# Designing a nanobody against an iron-sulfur cluster assembly protein

A glutamate on one of the target's helices lies at the centre of this site, ringed by the starting nanobody's CDR2 loop. The target is an iron-sulfur cluster assembly protein, or possibly one domain of it, from unclassified Candidatus Peregrinibacteria. All structures and binding effects here are computed, and none has been measured.

Target sequence: MSVYREDIIDLYKNPLNQREIQTPDIAHSGANVLCGDRVRIYLKLADNDDGKIVADASFNGEGCAISIAAASLLTEEIKGMKLEDVLGMNTESMLGILGLTLGPARIKCGVLCLETVQEGIRKVK

Starting nanobody: QVQLVESGGGLVQAGGSLRLSCAASGFTFSSYYAGWYRQAPGKEREFVAAISRLGFFTYYADSVKGRFTISRDNAKNTVYLQMNSLKPEDTAVYYCAVGSGGSLRSPSGYDYWGQGTQVTVSS

Structure prediction before any mutation:
């Protein structure tokens, strides 16, 4: 049996939102140079009464089970959120979403997608 | 067919508690954010609480913060609203809703709505 939960393994094998958005408002790539994980994040934005929100989110990427599962869960969870709320997320947010306790060596796998999303948002603001 | 069925409403004295449930069927519940709205007679429908698809982020109207708690159980296709320290001003019909393509905090962001359950808080 894997060290990870069954839903993490399932998401690695069958990721959510692993696709390209053709006309994204944000497209940004990130990499963990230490382990070779790579991700490209796509966001479509919409305006509403509370400001800009994430209308759609997707990714492409290669890497370990944690990084792919994290990208799948993050892109699903942030749909409908305000950009400012996404920028306020941190490592604790991602570990909560993953439902895992990660040692220092694995934390970078879990947060690469969040850092990539947040960097992408900052570049267009 | 898509259904949202609220339950748990009723009459309660001020200071009391109620727990509302909303059972979802006919769609992939975990792909939708969920929320609770309420409407008192003669007033517009107002936002109460919302919860993200996986349940890690919650949002509340200022009037209910600290008293109400939204939660969801995706394995049971259910969203809940725990209402504590109820006030007469909380009297309303409470509606469950789910959405996928808009804002969690706006009624226009919600695709499906329940029929509502009455909550009455007596003084």
């Amino acid at each position: 049996m894997s060290v990870y939960r069954e839903d993490i393994i399932d998401l690695y094998k069958n990721p959510l939102n692993q696709r390209e958005i053709q006309t994204p408002d944000i497209a940004h790539s990130g990499a963990n140079v230490l382990c070779g994980d790579r991700v490209r994040i796509y966001l479509k934005l919409a305006d509403n009464d509370d400001g800009k929100i994430v209308a759609d989110a997707s990714f492409n990427g290669e890497g370990c089970a944690i990084s792919i599962a994290a990208a799948s869960l993050l892109t699903e969870e942030i749909k409908g959120m305000k950009l400012e709320d996404v920028l306020g997320m941190n490592t604790e947010s991602m570990l909560g979403i993953l439902g895992l306790t990660l040692g220092p060596a694995r934390i970078k796998c879990g947060v690469l997608c969040l850092e990539t999303v947040q960097e992408g948002i900052r570049k267009v603001k | 067919q898509v259904q949202l069925v609220e339950s748990g409403g009723g009459l309660v004295q001020a200071g009391g508690s109620l727990r509302l449930s909303c059972a979802a069927s006919g769609f992939t519940f975990s792909s939708y954010y969920a929320g609770w709205y309420r409407q008192a007679p003669g007033k517009e429908r107002e936002f109460v609480a919302a919860i993200s698809r996986l349940g890690f982020f919650t949002y509340y109207a200022d009037s209910v913060k600290g008293r109400f708690t939204i939660s969801r159980d995706n394995a049971k296709n259910t969203v809940y609203l725990q209402m504590n320290s109820l006030k007469p001003e909380d009297t309303a019909v409470y509606y469950c809703a789910v959405g996928s393509g808009g804002s969690l905090r706006s009624p226009s962001g919600y695709d499906y709505w329940g029929q509502g359950t009455q909550v009455t808080v007596s003084s």

Numbering runs sequentially along each chain, without an antibody scheme. The central glutamate is target E77, which hydrogen-bonds to binder S52 and the backbone of R53, L54 and F56. Beside CDR2, the binder's CDR3 reaches target N48, I53 and G80. Every substitution is in the binder and is made on the best design so far.

## Variant 1

In CDR2, S52 hydrogen-bonds to target E77. In CDR3, S103 hydrogen-bonds to target N48 and touches I53. What follows from S52→D with S103→H?

Result: Predicted affinity decreases, and the starting design stays. No reliable pose emerges. Aspartate may repel E77, though histidine's bulk could also matter.

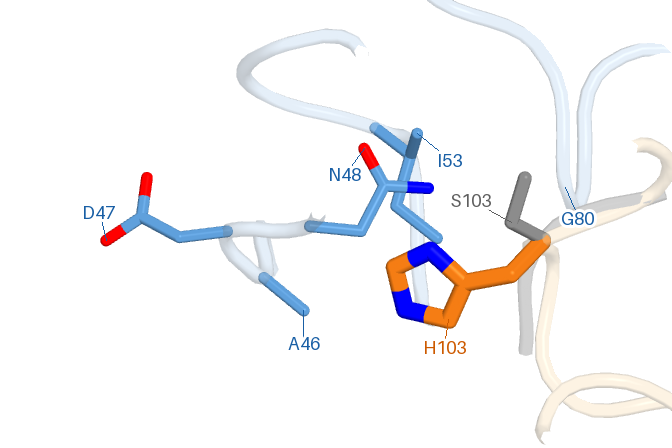
S103→H near target N48 and I53, laid onto the earlier pose, with the old side chain gray, the new one orange and target residues blue. Only one of the repeated predictions is pictured each time, with dashes for its possible hydrogen bonds; some don't hold up in repeat predictions, and the text doesn't count them.

## Variant 2

Binder F56 lies against target E77, G96 and I97, while R105 forms a salt bridge with target D85 near the positive K82. How do F56→W and R105→N fare?

Result: The pair is predicted to bind worse and is dropped. Its placement is uncertain, but tryptophan may be too large for this patch.

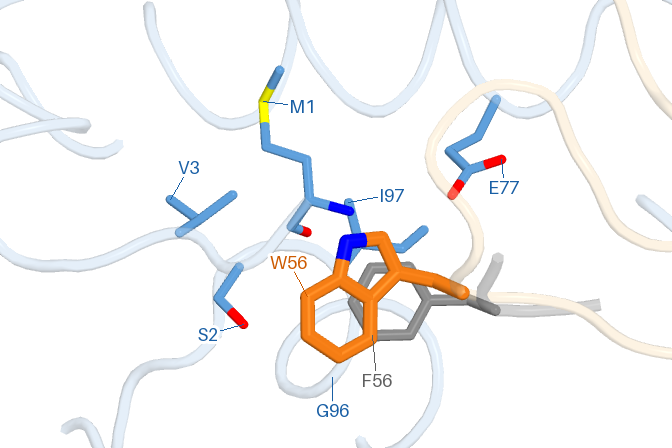
F56→W beside target E77, G96 and I97.

## Variant 3

Binder F57 covers target E77, M81, M89 and I97. G55 grazes target E77, and G102 brushes target I53 and G80. What about G55→N, F57→L and G102→R?

Result: Predicted affinity is lower, so none is kept. Without a dependable pose the cause stays open; replacing glycines may crowd or strain the loops.

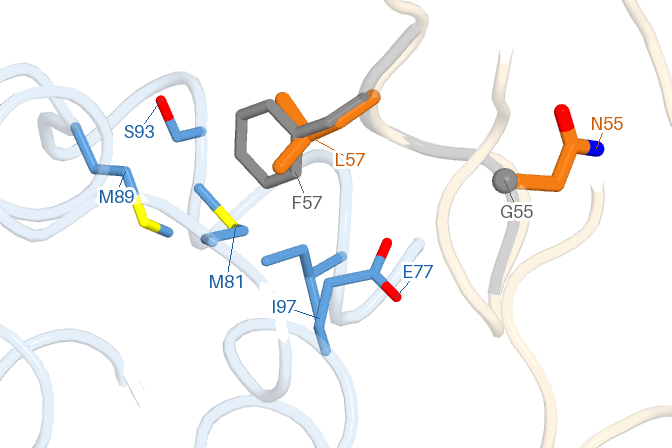
F57→L and G55→N, laid onto the earlier pose, near target E77, M81 and M89.

## Variant 4

Binder G55 sits at the edge of target E77, and L104 rests on target G80. What do G55→E and L104→F do?

Result: The modelled interface deteriorates, and both are discarded. The binder finds no clear position. A new acid near E77 could be repelled, or a rigid ring could fit poorly against G80.

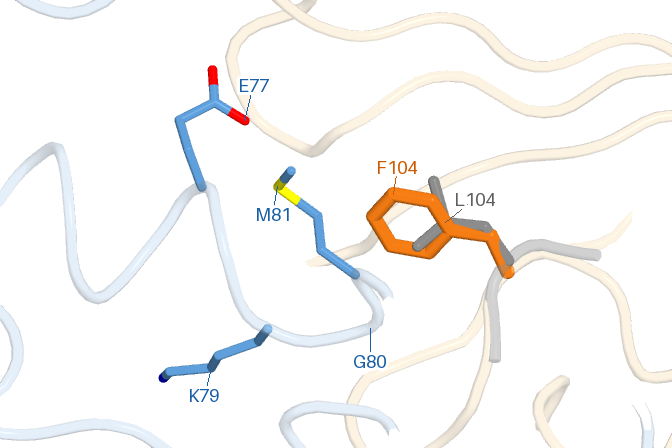
L104→F near target K79, G80 and M81.

## Variant 5

Binder S52, L54 and G55 all border target E77, and L54 also touches target L73. How does CDR2 respond to S52→T, L54→A and G55→R?

Result: Predicted affinity falls, leaving the starting design in place. No pose can be trusted, but alanine plausibly gives up hydrophobic contact with L73, and glycine 55 is again replaced.

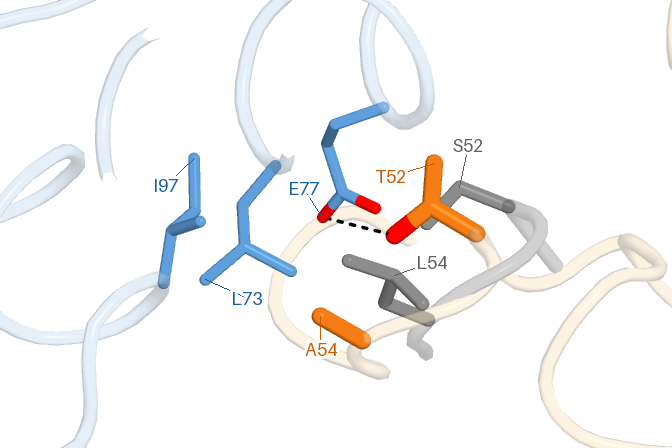
L54→A and S52→T near target L73, E77 and I97.

## Variant 6

Binder L54 meets target L73 and E77, S103 meets target N48 and I53, and L104 meets target G80. What comes of L54→F, S103→D and L104→M?

Result: Predicted affinity increases, and this becomes the best design so far. F54 extends to target E76. D103 keeps the hydrogen bond to N48 and fits more closely against it, despite the nearby acid of target D50. M104 adds contact with target M81 and a backbone hydrogen bond to G80.

Elsewhere, binder Y59 gains a hydrogen bond to the backbone of target K82, and R105 moves its salt bridge from target D85 to D50. Fuller packing probably helps, though no single substitution can take the credit.

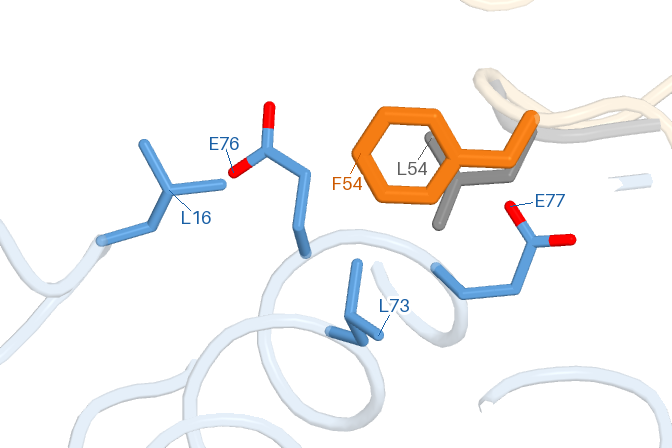
L54→F beside target L73, E76 and E77.

## Variant 7

Binder M104 lies against target G80 and M81, whereas S106 makes no lasting contact. What is the effect of M104→Q and S106→H?

Result: Predicted affinity drops sharply, and neither is kept. The pose is unresolved. Glutamine resembles methionine in length, but its polar amide may suit M81 less well.

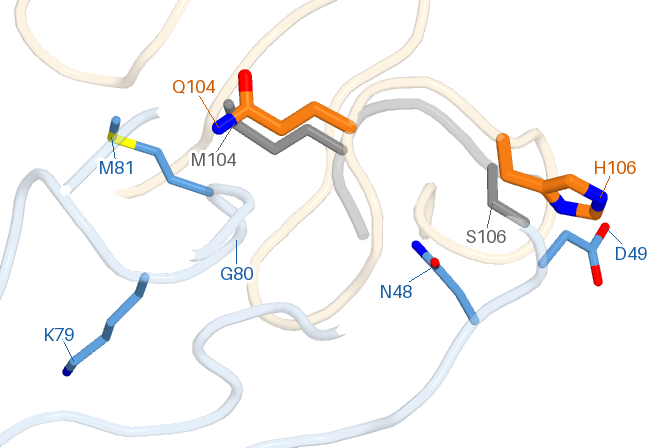
M104→Q and S106→H near target N48, G80 and M81.

## Variant 8

In CDR1, Y33 touches target G80. Binder F54 spans target L73, E76 and E77, and F56 reaches target G96 and I97. How do Y33→P, F54→G and F56→Y perform?

Result: The variant is predicted to bind far worse and is set aside. No convincing pose remains. Removing the rings at 33 and 54 likely costs packing, and proline may distort the backbone.

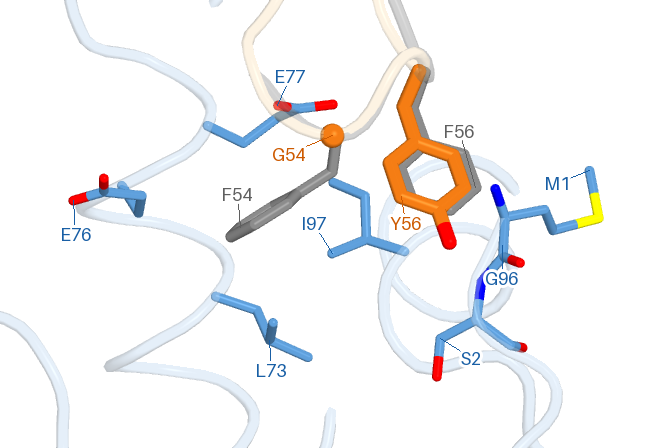
F56→Y and F54→G, laid onto the earlier pose, near target L73, E77 and I97.

## Variant 9

Binder R105 pairs with target D50 while lying against the like-charged K82; S106 has no regular partner. What happens with R105→I and S106→V?

Result: The modelled interface deteriorates greatly, so both are dropped. With no secure pose, one can only guess that adjacent hydrophobic side chains suit this polar region poorly.

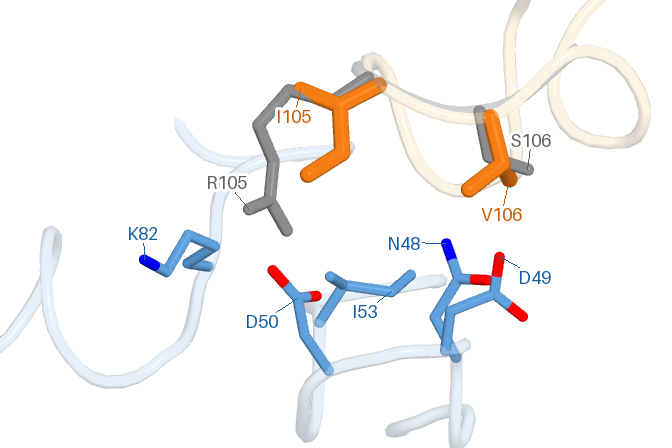
R105→I and S106→V, laid onto the earlier pose, near target N48, D50 and K82.

## Variant 10

Binder D103 contacts target N48 and I53, and R105 bridges to target D50. What if D103→S restores the original serine while R105→K keeps the positive charge?

Result: Predicted affinity is lower, and the variant 6 design stays. S103 still hydrogen-bonds to N48 but loses the packing against N48 and I53. K105 remains near target K82 without the salt bridge, so its charge may be a cost with no return.

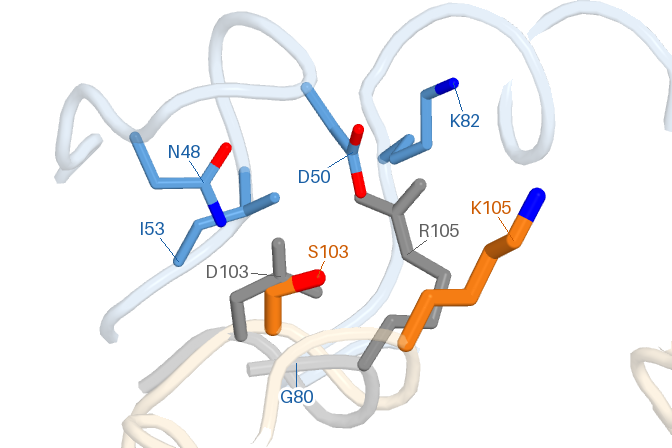
D103→S and R105→K near target N48, D50, I53 and K82.

## Variant 11

Binder Y33 touches target G80, F57 covers target M81 and M89, and R105 lies by target D50 and K82. Where do Y33→D, F57→P and R105→K lead?

Result: Together they are predicted to be very harmful and are discarded. The model settles on no pose. Proline could disturb the CDR2 backbone around target E77, although either other substitution may contribute.

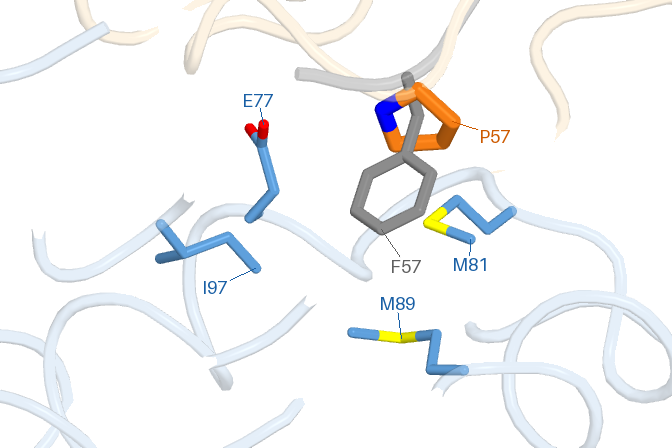
F57→P, laid onto the earlier pose, near target E77, M81 and M89.

## Variant 12

Binder F54 rests on the helix carrying target L73, G101 skims target A55, and R105 pairs with target D50. What do F54→Y, G101→S and R105→N bring?

Result: Predicted affinity is much lower, and none is retained. The pose is too uncertain for contacts to explain why such modest changes cost so much.

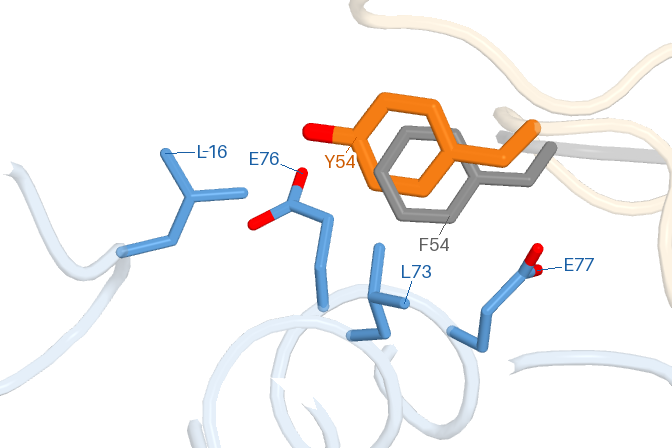
F54→Y beside target L73, E76 and E77.

## Variant 13

Binder F56 touches target E77, G96 and I97, and F57 touches target M81 and M89. What happens when F56→I and F57→A replace both rings?

Result: The modelled interface improves, giving a new best design so far. I56 keeps the backbone hydrogen bond to E77 and contact with I97, and reaches target M89 and S93. A57 touches only M81. Binder F54 gains I97 but leaves target E76, while S52 and R53 lose some packing and R53 sits near the like-charged target K79. Alanine may free room for isoleucine, so the substitutions could depend on each other.

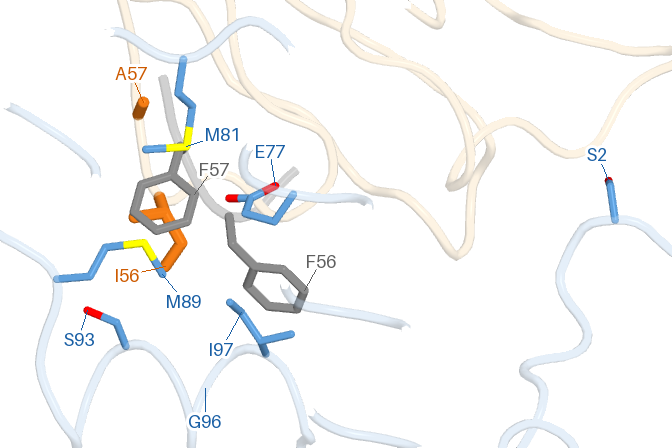
F56→I and F57→A near target M81, M89, S93 and I97.

## Variant 14

Binder Y33 now only grazes target K79, and G102 lightly touches target I53, A55 and G80. How do Y33→P and G102→L turn out?

Result: Predicted affinity decreases, so the variant 13 design stays. L102 fits against I53 and A55, but P33 makes no consistent contact. Binder D103 loses its hydrogen bond to target N48, and Y59 its packing against target D85. The added leucine may displace its neighbour, or proline may reshape CDR1.

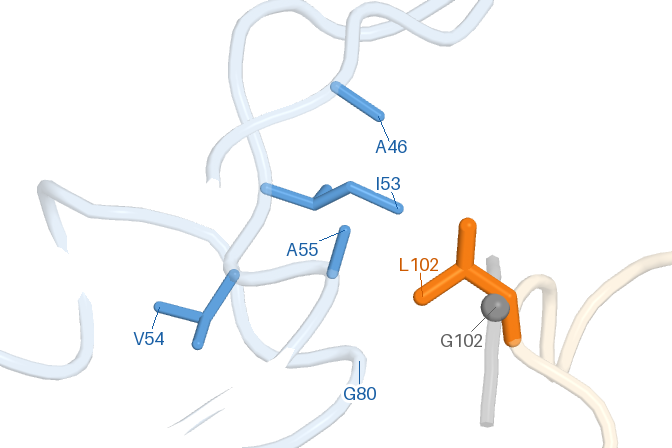
G102→L beside target I53, A55 and G80.

## Variant 15

Binder S52 hydrogen-bonds to target E77, and R105 still lies between target D50 and K82. What is the outcome of S52→T with R105→T?

Result: The variant is predicted to bind better, and both substitutions are kept. T52 preserves the hydrogen bond and adds packing against E77 and target M81. T105 only brushes target N48, giving up both the salt bridge and the repulsion from K82. Binder D103 settles against N48, and R53 is no longer close to target K79.

Threonine's extra methyl group may help at 52. Since S52→T also appeared in variant 5, that decline may have come from its companions.

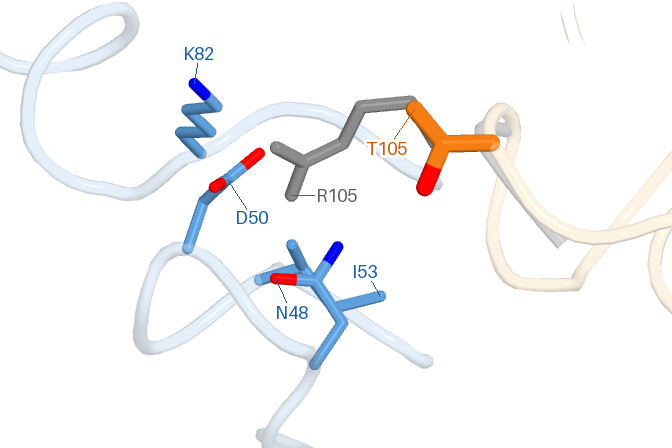
R105→T near target N48, D50 and K82.

## What this target wants

Variant 15 is the best design overall, combining S52→T, L54→F, F56→I, F57→A, S103→D, L104→M and R105→T. It is predicted to bind far better than the start, with moderate confidence in the modelled interface.

Final nanobody: QVQLVESGGGLVQAGGSLRLSCAASGFTFSSYYAGWYRQAPGKEREFVAAITRFGIATYYADSVKGRFTISRDNAKNTVYLQMNSLKPEDTAVYYCAVGSGGDMTSPSGYDYWGQGTQVTVSS

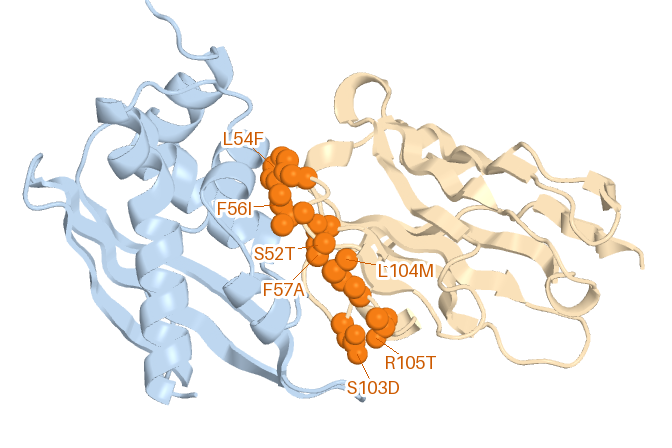
The final complex, with the target pale blue, the binder pale orange and side chains that differ from the start as orange spheres.

The predictions favor a CDR2 that surrounds target E77 with hydrogen bonds, from a small hydroxyl side chain at 52 and the backbone at 53, 54 and 56. Binder R53 adds a salt bridge to target E76, and Y59 hydrogen-bonds to target D85 and the K82 backbone. Nearby, they favor fitted hydrophobic residues: phenylalanine at 54 against target L73 and I97, isoleucine at 56 against M89 and I97, and alanine at 57 against M81.

In CDR3, they favor aspartate at 103 for target N48 and I53, and flexible, nonpolar methionine at 104 over G80. Threonine is accommodated at 105, where a salt bridge appears dispensable.

Because substitutions always came in groups, the cautions are tentative. The predictions argue against acids beside target E77, larger rings at binder position 56, tiny side chains at 54, proline at 33 or 57, and replacing the binder's glycines at 55, 101 and 102.